# A nanobody against a Megasphaera DUF1492 domain-containing protein

Target sequence: MTATEYLESIRRLDVRLRMKEKERACVEQDICSIQAIDYSKDHVSGTHTADIADKITRLDDIIAEIEREWDELINRRAAARRLIRTMPDGIGQELLIAVYVRARDIHEVADDMHVSRSQFYRMRMAAIQEFAPYYHKLGQIGTP

Starting nanobody, numbered sequentially rather than by an antibody scheme: EVQLVESGGGLVQAGGSLRLSCVASGILISRNIMAWYRQPPGNERDWVATIALRKTKYADSVKGRFTVSRDNAKNTLYLQMNSLEPEDTATYYCWDRLNDIWGQGTLVTVSS

This is the structural model for those sequences.
């Protein structure tokens, strides 16, 4: 696994997990909306009861996935932070923490660094290149 | 208006205890992934503890001494901090992952 692939895998896991968290919130809102309709029109409906039961089952599945994936993400973030901190202190190290460990919006990070988007992408590429020797030396302990 | 407000920080001697509170308004936090972070003076914000639906996880430096919990009826997240050490001195923040919202922070100072 390259240093780029390593860092991107953590960012992609975080992005996918955030989308599941939003889906969980939407399913919860759907359940609340159906329950409000049932109280205002009819207290018991076979169709409404089955729809709610299906949504509750989906909600339970999503929550279990979220808890499992969050645990994995926290472990990967801790490992990545330790590896990145073996680099010399500097802008490269801080950029990698902000983007790949904290998953900050790239435009916000670029603004905080007072650089253009194109300059930011060049700085990120340079930071990954600086990180690669440290990743290959230390980060693959216990990998094949 | 969506807001997280931390309280319960203060000055405490080493070995002491504090309980931090994070009250949420404008959102329900009952099923959200929530976390505590801390920022020691002059340093970056570090992860301390996480609570998901029913699972908790802790940074190694606080495991066994800190406990995160949630009171859904009060819409409040807690951090119980026992056996405090000077290295625990920091501003403590709560965070709601779903909404990406941080509290303003509460300062904990642990004197030797």
């Amino acid at each position: 696994m390259t240093a780029t692939e390593y860092l991107e895998s953590i960012r992609r896991l975080d992005v996918r997990l955030r989308m599941k968290e939003k889906e969980r919130a939407c399913v919860e809102q759907d359940i609340c909306s159906i329950q409000a309709i049932d109280y205002s029109k009819d207290h018991v409906s076979g169709t409404h009861t089955a729809d709610i039961a299906d949504k509750i089952t989906r909600l339970d599945d999503i929550i279990a996935e979220i808890e499992r994936e969050w645990d994995e993400l926290i472990n990967r973030r801790a490992a990545a932070r330790r590896l990145i901190r073996t680099m010399p202190d500097g802008i490269g190290q801080e950029l990698l923490i902000a983007v790949y460990v904290r998953a900050r919006d790239i435009h916000e990070v670029a603004d905080d660094m007072h650089v253009s988007r194109s300059q930011f992408y060049r700085m990120r590429m340079a930071a990954i290149q600086e990180f690669a020797p440290y990743y290959h030396k230390l980060g693959q302990i216990g990998t094949p | 208006e969506v807001q997280l407000v931390e309280s319960g920080g203060g000055l405490v001697q080493a070995g002491g205890s504090l309980r931090l509170s994070c009250v949420a308004s404008g959102i329900l936090i009952s099923r959200n992934i929530m976390a505590w972070y801390r920022q020691p003076p002059g340093n970056e914000r570090d992860w301390v503890a996480t609570i998901a639906l029913r699972k908790t996880k802790y940074a190694d430096s606080v495991k066994g001494r800190f406990t995160v919990s949630r009171d859904n009826a009060k819409n409040t997240l807690y951090l119980q901090m026992n056996s405090l050490e000077p290295e625990d001195t920091a501003t403590y923040y709560c965070w709601d992952r779903l909404n990406d919202i941080w509290g303003q922070g509460t300062l904990v100072t642990v004197s030797s």

All structures and binding changes here are computed predictions of each variant's interface, not measurements.

## CDR3 and the target's Asp14 and Glu21

The first variant, Arg97Ala, is predicted to bind far worse than the starting design, which remains the incumbent. The binder's Arg97 forms salt bridges with the target's Asp14 and Glu21 and lies against Leu17, Arg18 and Trp70. Alanine has neither the charge nor the reach for this, and the variant cannot be placed on the target with confidence. Arg97 therefore looks like an anchor.

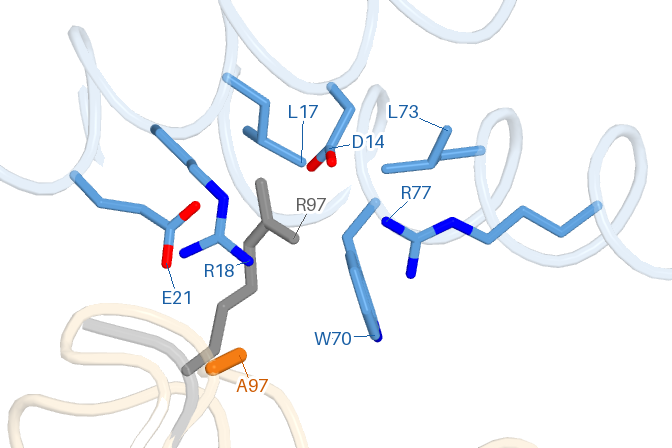
Arg97Ala laid onto the earlier pose near the target's Asp14, Arg18, Glu21 and Trp70, with the old side chain gray, the new one orange and target residues blue. Dashes in these pictures mark polar contacts in a single prediction; the text goes by what most predictions agree on, which may be fewer bonds.

## CDR2 and the helix around the target's Glu67

Leu53Ile with Arg54Ile is expected to enhance affinity, and this variant becomes the incumbent. Leu53 touches the target's Ile63, whereas Ile53 also reaches Ile66, perhaps fitting this hydrophobic patch better. Positions 53 and 54 keep their backbone hydrogen bonds to the target's Glu67, and the binder's Lys55 adds another. Some packing is lost elsewhere, and neither mutation can be credited alone.

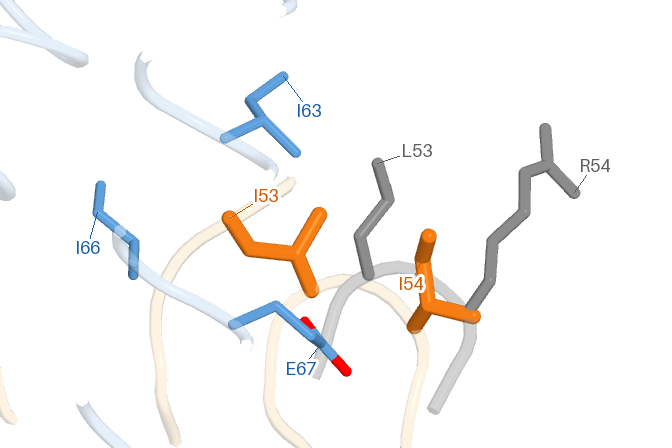
Leu53Ile and Arg54Ile with the target's Ile63, Ile66 and Glu67.

Lys57Arg gives a better predicted binder and is carried forward. Like lysine, arginine pairs with the target's Asp71 and rests on Ile74, but here it also hydrogen-bonds to Asn75. Its broad guanidinium group probably serves neighboring polar partners more easily than a single amino group does.

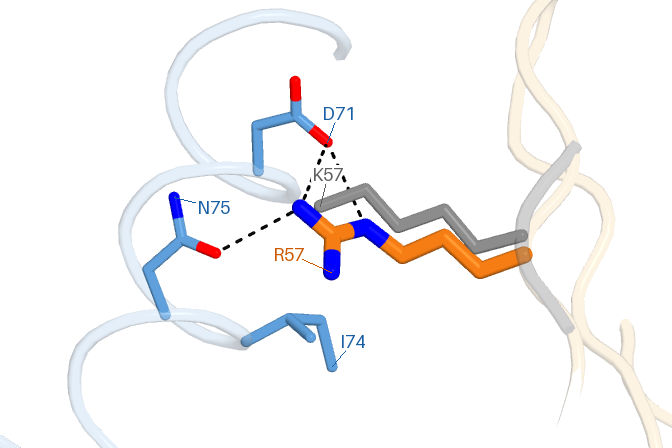
Lys57Arg with the target's Asp71, Ile74 and Asn75.

Combining Ile53Phe and Lys55His is predicted to be strongly deleterious. Phe53 keeps the target's Ile63 but trades Ile66 for Arg24. His55 hydrogen-bonds to the target's Glu67, yet lacks the salt bridge Lys55 makes with Asp71. A shorter, mostly neutral side chain may suit this acidic stretch less well, though the two mutations are not separated.

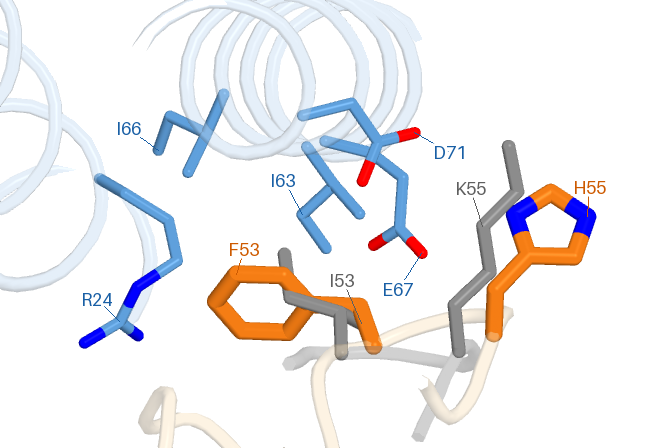
Ile53Phe and Lys55His with the target's Arg24, Ile63, Ile66, Glu67 and Asp71.

## CDR2 and CDR3 across the two helices

Lys55Arg with Arg97Lys is expected to reduce affinity sharply. Both mutations preserve charge, yet the nanobody adopts a different pose. Lys97 lies against the target's Ile74, without the bridges to Asp14 and Glu21, while Arg55 pairs with Asp60 instead of Asp71. Together with the alanine result, this suggests that position 97 needs arginine's shape as well as its charge, although Arg55 may contribute.

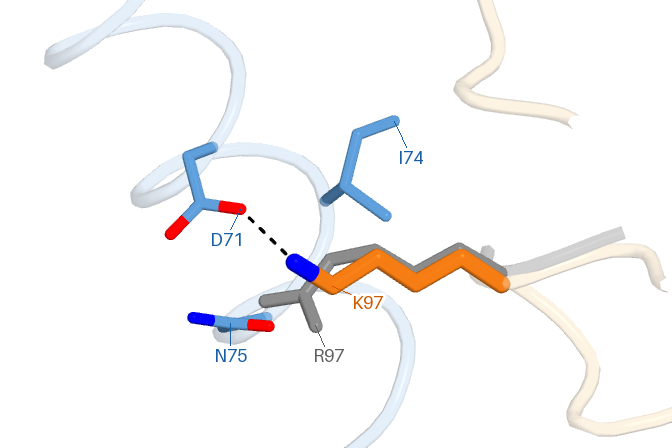
Arg97Lys with the target's Asp71, Ile74 and Asn75, the old binder laid onto the new pose.

The variant carrying Ala52His and Ile53Lys is a much poorer predicted binder. The pose changes again: where the small Ala52 only grazes the target's Glu67 and Trp70, His52 meets Ile63 and hydrogen-bonds to Glu67. Lys53 leaves the target's Ile63 and Ile66 and merely brushes Glu28. Crowding at 52 or a charge on the hydrophobic patch could each be responsible.

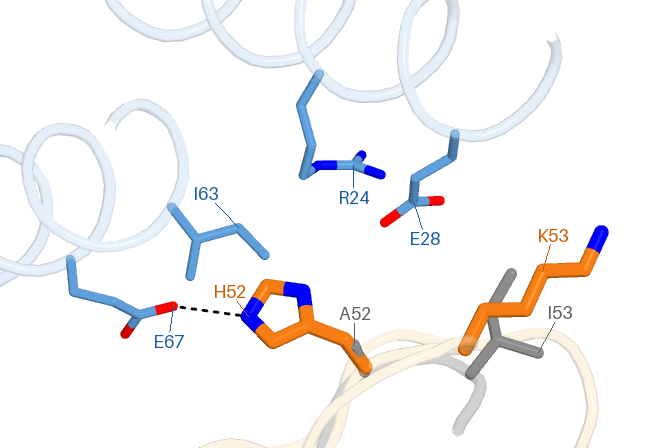
Ala52His and Ile53Lys with the target's Arg24, Glu28, Ile63 and Glu67, the old binder laid onto the new pose.

Ile53Asn plus Arg97Leu is expected to hurt badly. No reliable pose emerges, so only the old contacts can guide us. Leucine cannot form salt bridges with the target's Asp14 and Glu21, and polar asparagine is an unlikely partner for Ile63 and Ile66. Losing Arg97 could be explanation enough.

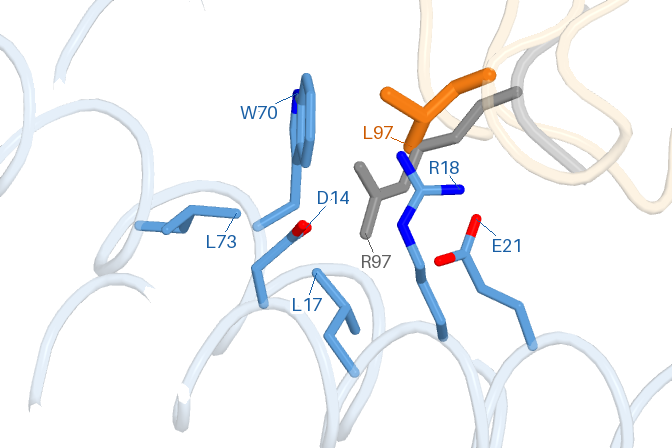
Arg97Leu laid onto the earlier pose near the target's Asp14, Arg18, Glu21 and Trp70.

With Thr50Val and Lys55Met, the nanobody is predicted to bind worse. Valine sits against the target's Trp70 much as threonine does. Methionine keeps the backbone bond to the target's Glu67 and touches Asp71, but cannot pair with its charge. That is the clearest chemical loss, though not an isolated cause.

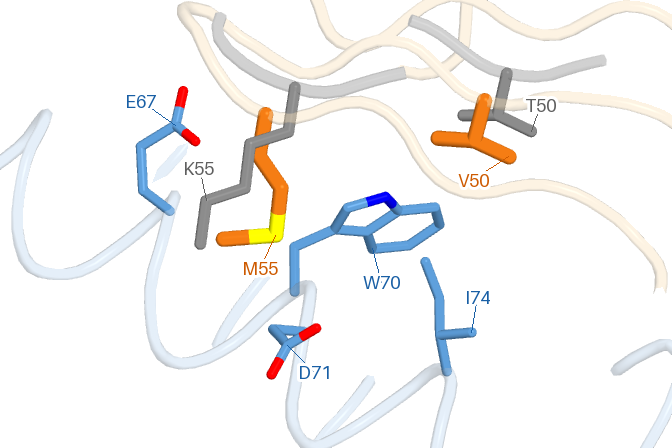
Thr50Val and Lys55Met with the target's Glu67, Trp70, Asp71 and Ile74.

## The loops around the target's Arg24 and Trp70

Asn32Ile together with Ile53Val is expected to reduce affinity greatly. Isoleucine cannot reproduce Asn32's hydrogen bond to the target's Arg24 and scarcely meets that residue. Valine, one carbon smaller than Ile53, keeps the target's Ile63 but loses Ile66. Weakening both a polar and a hydrophobic contact may account for the drop.

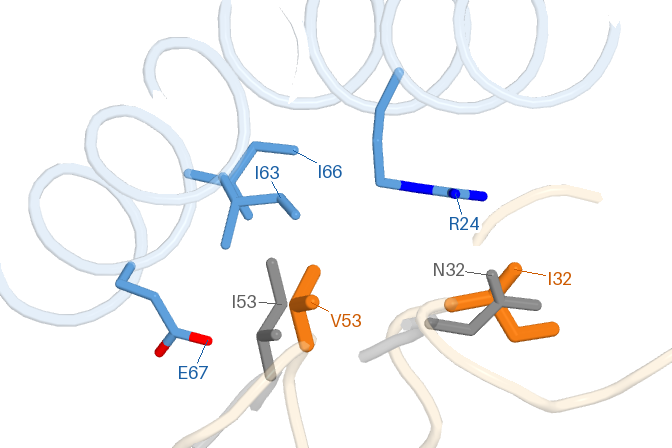
Asn32Ile and Ile53Val with the target's Arg24, Ile63, Ile66 and Glu67.

Ala52Gly and Leu98Phe together yield a far poorer predicted binder. Gly52 loses alanine's faint contact with the target's Trp70, and Phe98 keeps Glu21 while exchanging Lys22 for Ala25. These modest changes hardly explain the result. The binder's Arg31 and Asn32 also lose contacts with the target's Arg24, so the disturbance may spread to CDR1.

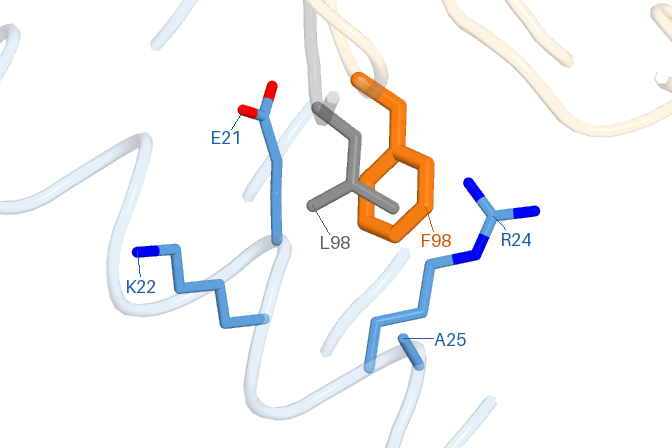
Leu98Phe with the target's Glu21, Lys22, Arg24 and Ala25.

Arg31His with Ile33Phe is predicted to be highly deleterious. His31 retains the backbone bond to the target's Arg24 but gives up the Glu28 salt bridge and the packing against Arg24 and Ile63. Phe33 touches the target's Ile66 and Trp70, just as isoleucine does. Its ring may be too bulky there, although the contacts do not show this.

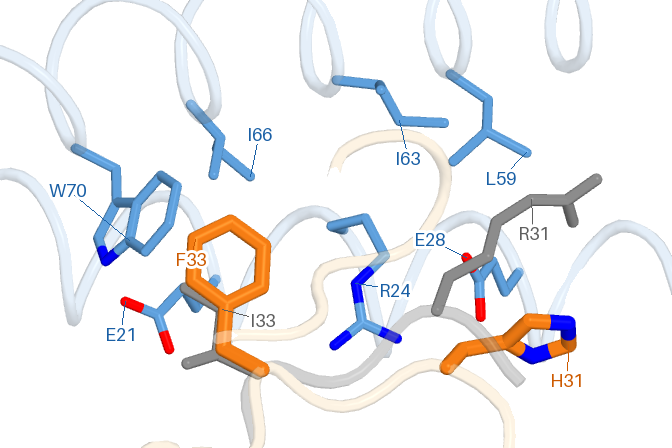
Arg31His and Ile33Phe with the target's Arg24, Glu28, Ile63, Ile66 and Trp70.

Ile33Val paired with Thr50Leu is expected to help, and the variant replaces the incumbent. Val33 stays on the target's Trp70 and exchanges Ile66 for Glu21. Leu50 also meets Trp70, offering more nonpolar surface than threonine. Shrinking one side chain while enlarging the other may fit the indole ring better. In the framework, the binder's Glu44 gains a salt bridge with the target's Arg104.

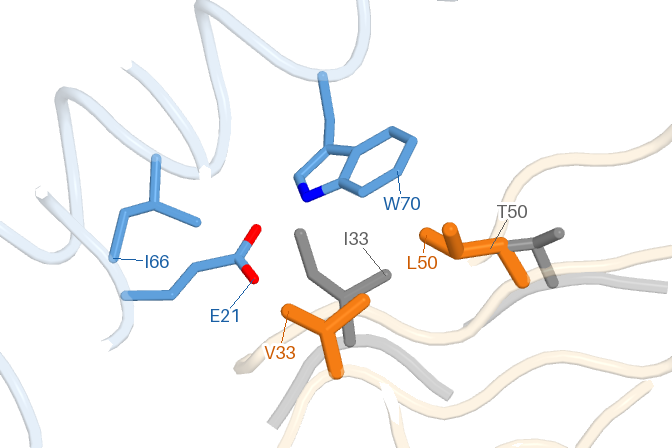
Ile33Val and Thr50Leu with the target's Glu21, Ile66 and Trp70.

Arg31Lys with Ile53Trp is predicted to be neutral, so the incumbent stays. Lysine preserves the salt bridge to the target's Glu28, and tryptophan covers Arg24, Ile63 and Ile66, as Ile53 now does. Position 53 can apparently accept a large ring, so bulk alone is unlikely to explain the Ile53Phe variant.

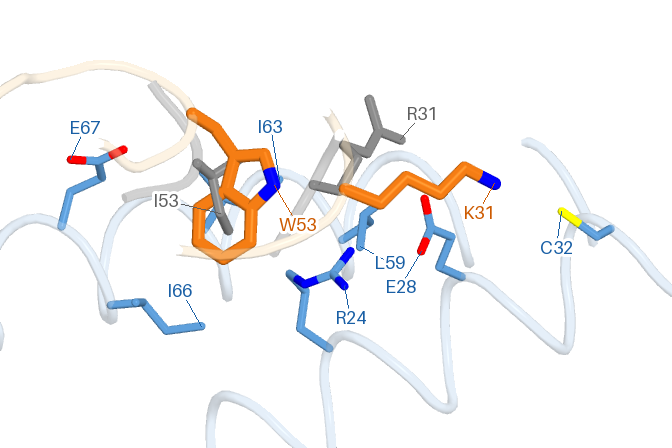
Arg31Lys and Ile53Trp with the target's Arg24, Glu28, Ile63, Ile66 and Glu67.

Arg31Ser and Asn32Asp leave predicted affinity about the same and are not carried forward. Ser31 replaces the salt bridge to the target's Glu28 with a hydrogen bond, while Asp32 turns a hydrogen bond to Arg24 into a salt bridge. The changes may offset each other. The binder's Lys55 also loses its bridge to the target's Asp71, so that pairing does not seem indispensable.

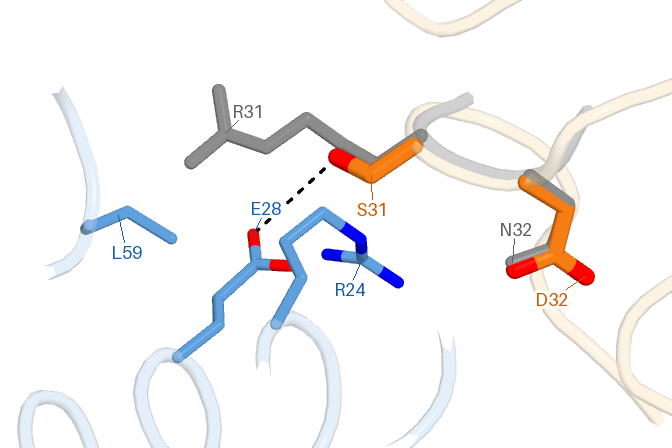
Arg31Ser and Asn32Asp with the target's Arg24, Glu28 and Leu59.

Arg31Asn combined with Leu50Thr is predicted to bind worse. Asn31 hydrogen-bonds to the target's Glu28 in place of the salt bridge, much like serine. Thr50 now makes no lasting target contact, whereas leucine lies against Trp70. This points tentatively to position 50, though Asn31 has no Asp32 beside it to compensate.

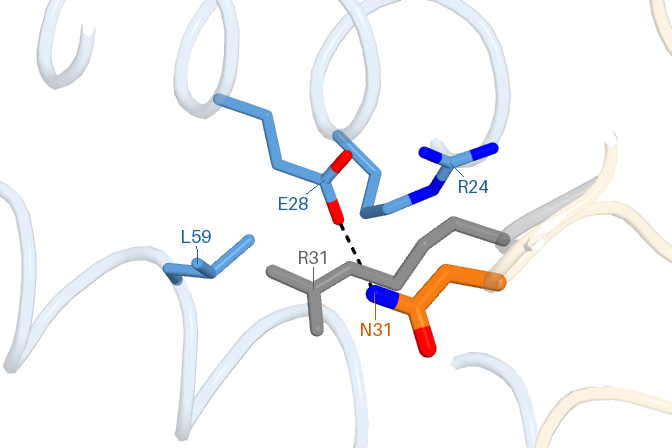
Arg31Asn with the target's Arg24, Glu28 and Leu59.

## The whole interface

The best design carries Ile33Val, Thr50Leu, Leu53Ile, Arg54Ile and Lys57Arg. It is predicted to bind far better than the starting nanobody, with a confidently modelled interface.

Final sequence: EVQLVESGGGLVQAGGSLRLSCVASGILISRNVMAWYRQPPGNERDWVALIAIIKTRYADSVKGRFTVSRDNAKNTLYLQMNSLEPEDTATYYCWDRLNDIWGQGTLVTVSS

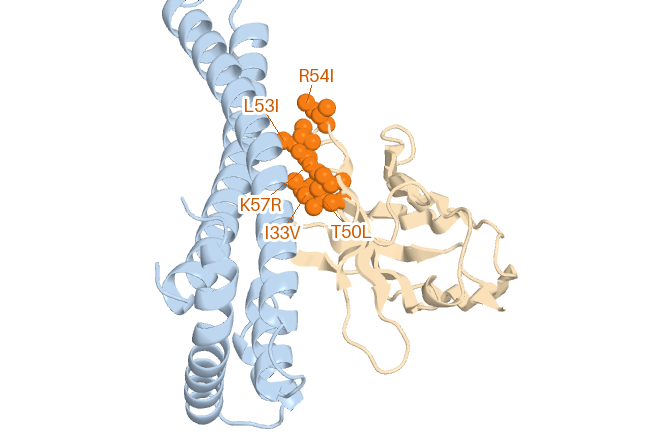
The whole final complex, with the target pale blue, the binder pale orange and side chains that differ from the start as orange spheres.

The predictions most clearly favor arginine at binder position 97, bridging the target's Asp14 and Glu21. They also favor aliphatic side chains around the target's Trp70, with valine at 33 and leucine at 50 as the best pair tried. Position 53 suits a hydrophobic residue that reaches both Ile63 and Ile66 on the target, such as isoleucine or tryptophan.

The CDR2 backbone at 53 to 55 hydrogen-bonds to the target's Glu67, with Lys55 and especially Arg57 favored beside Asp71. Positions 31 and 32 suit polar partners for the target's Glu28 and Arg24, with some freedom in where the charge sits. The framework's Glu44 and Asp46 face the target's Arg81, Arg102 and Arg104, but no mutation tests them.

Above all, the predictions argue against replacing Arg97. With less certainty, since these changes come in pairs, they disfavor a polar or shorter residue at 53, a hydrophobe at 32, a ring at 33 or 98, and substitutions of Ala52 or Lys55.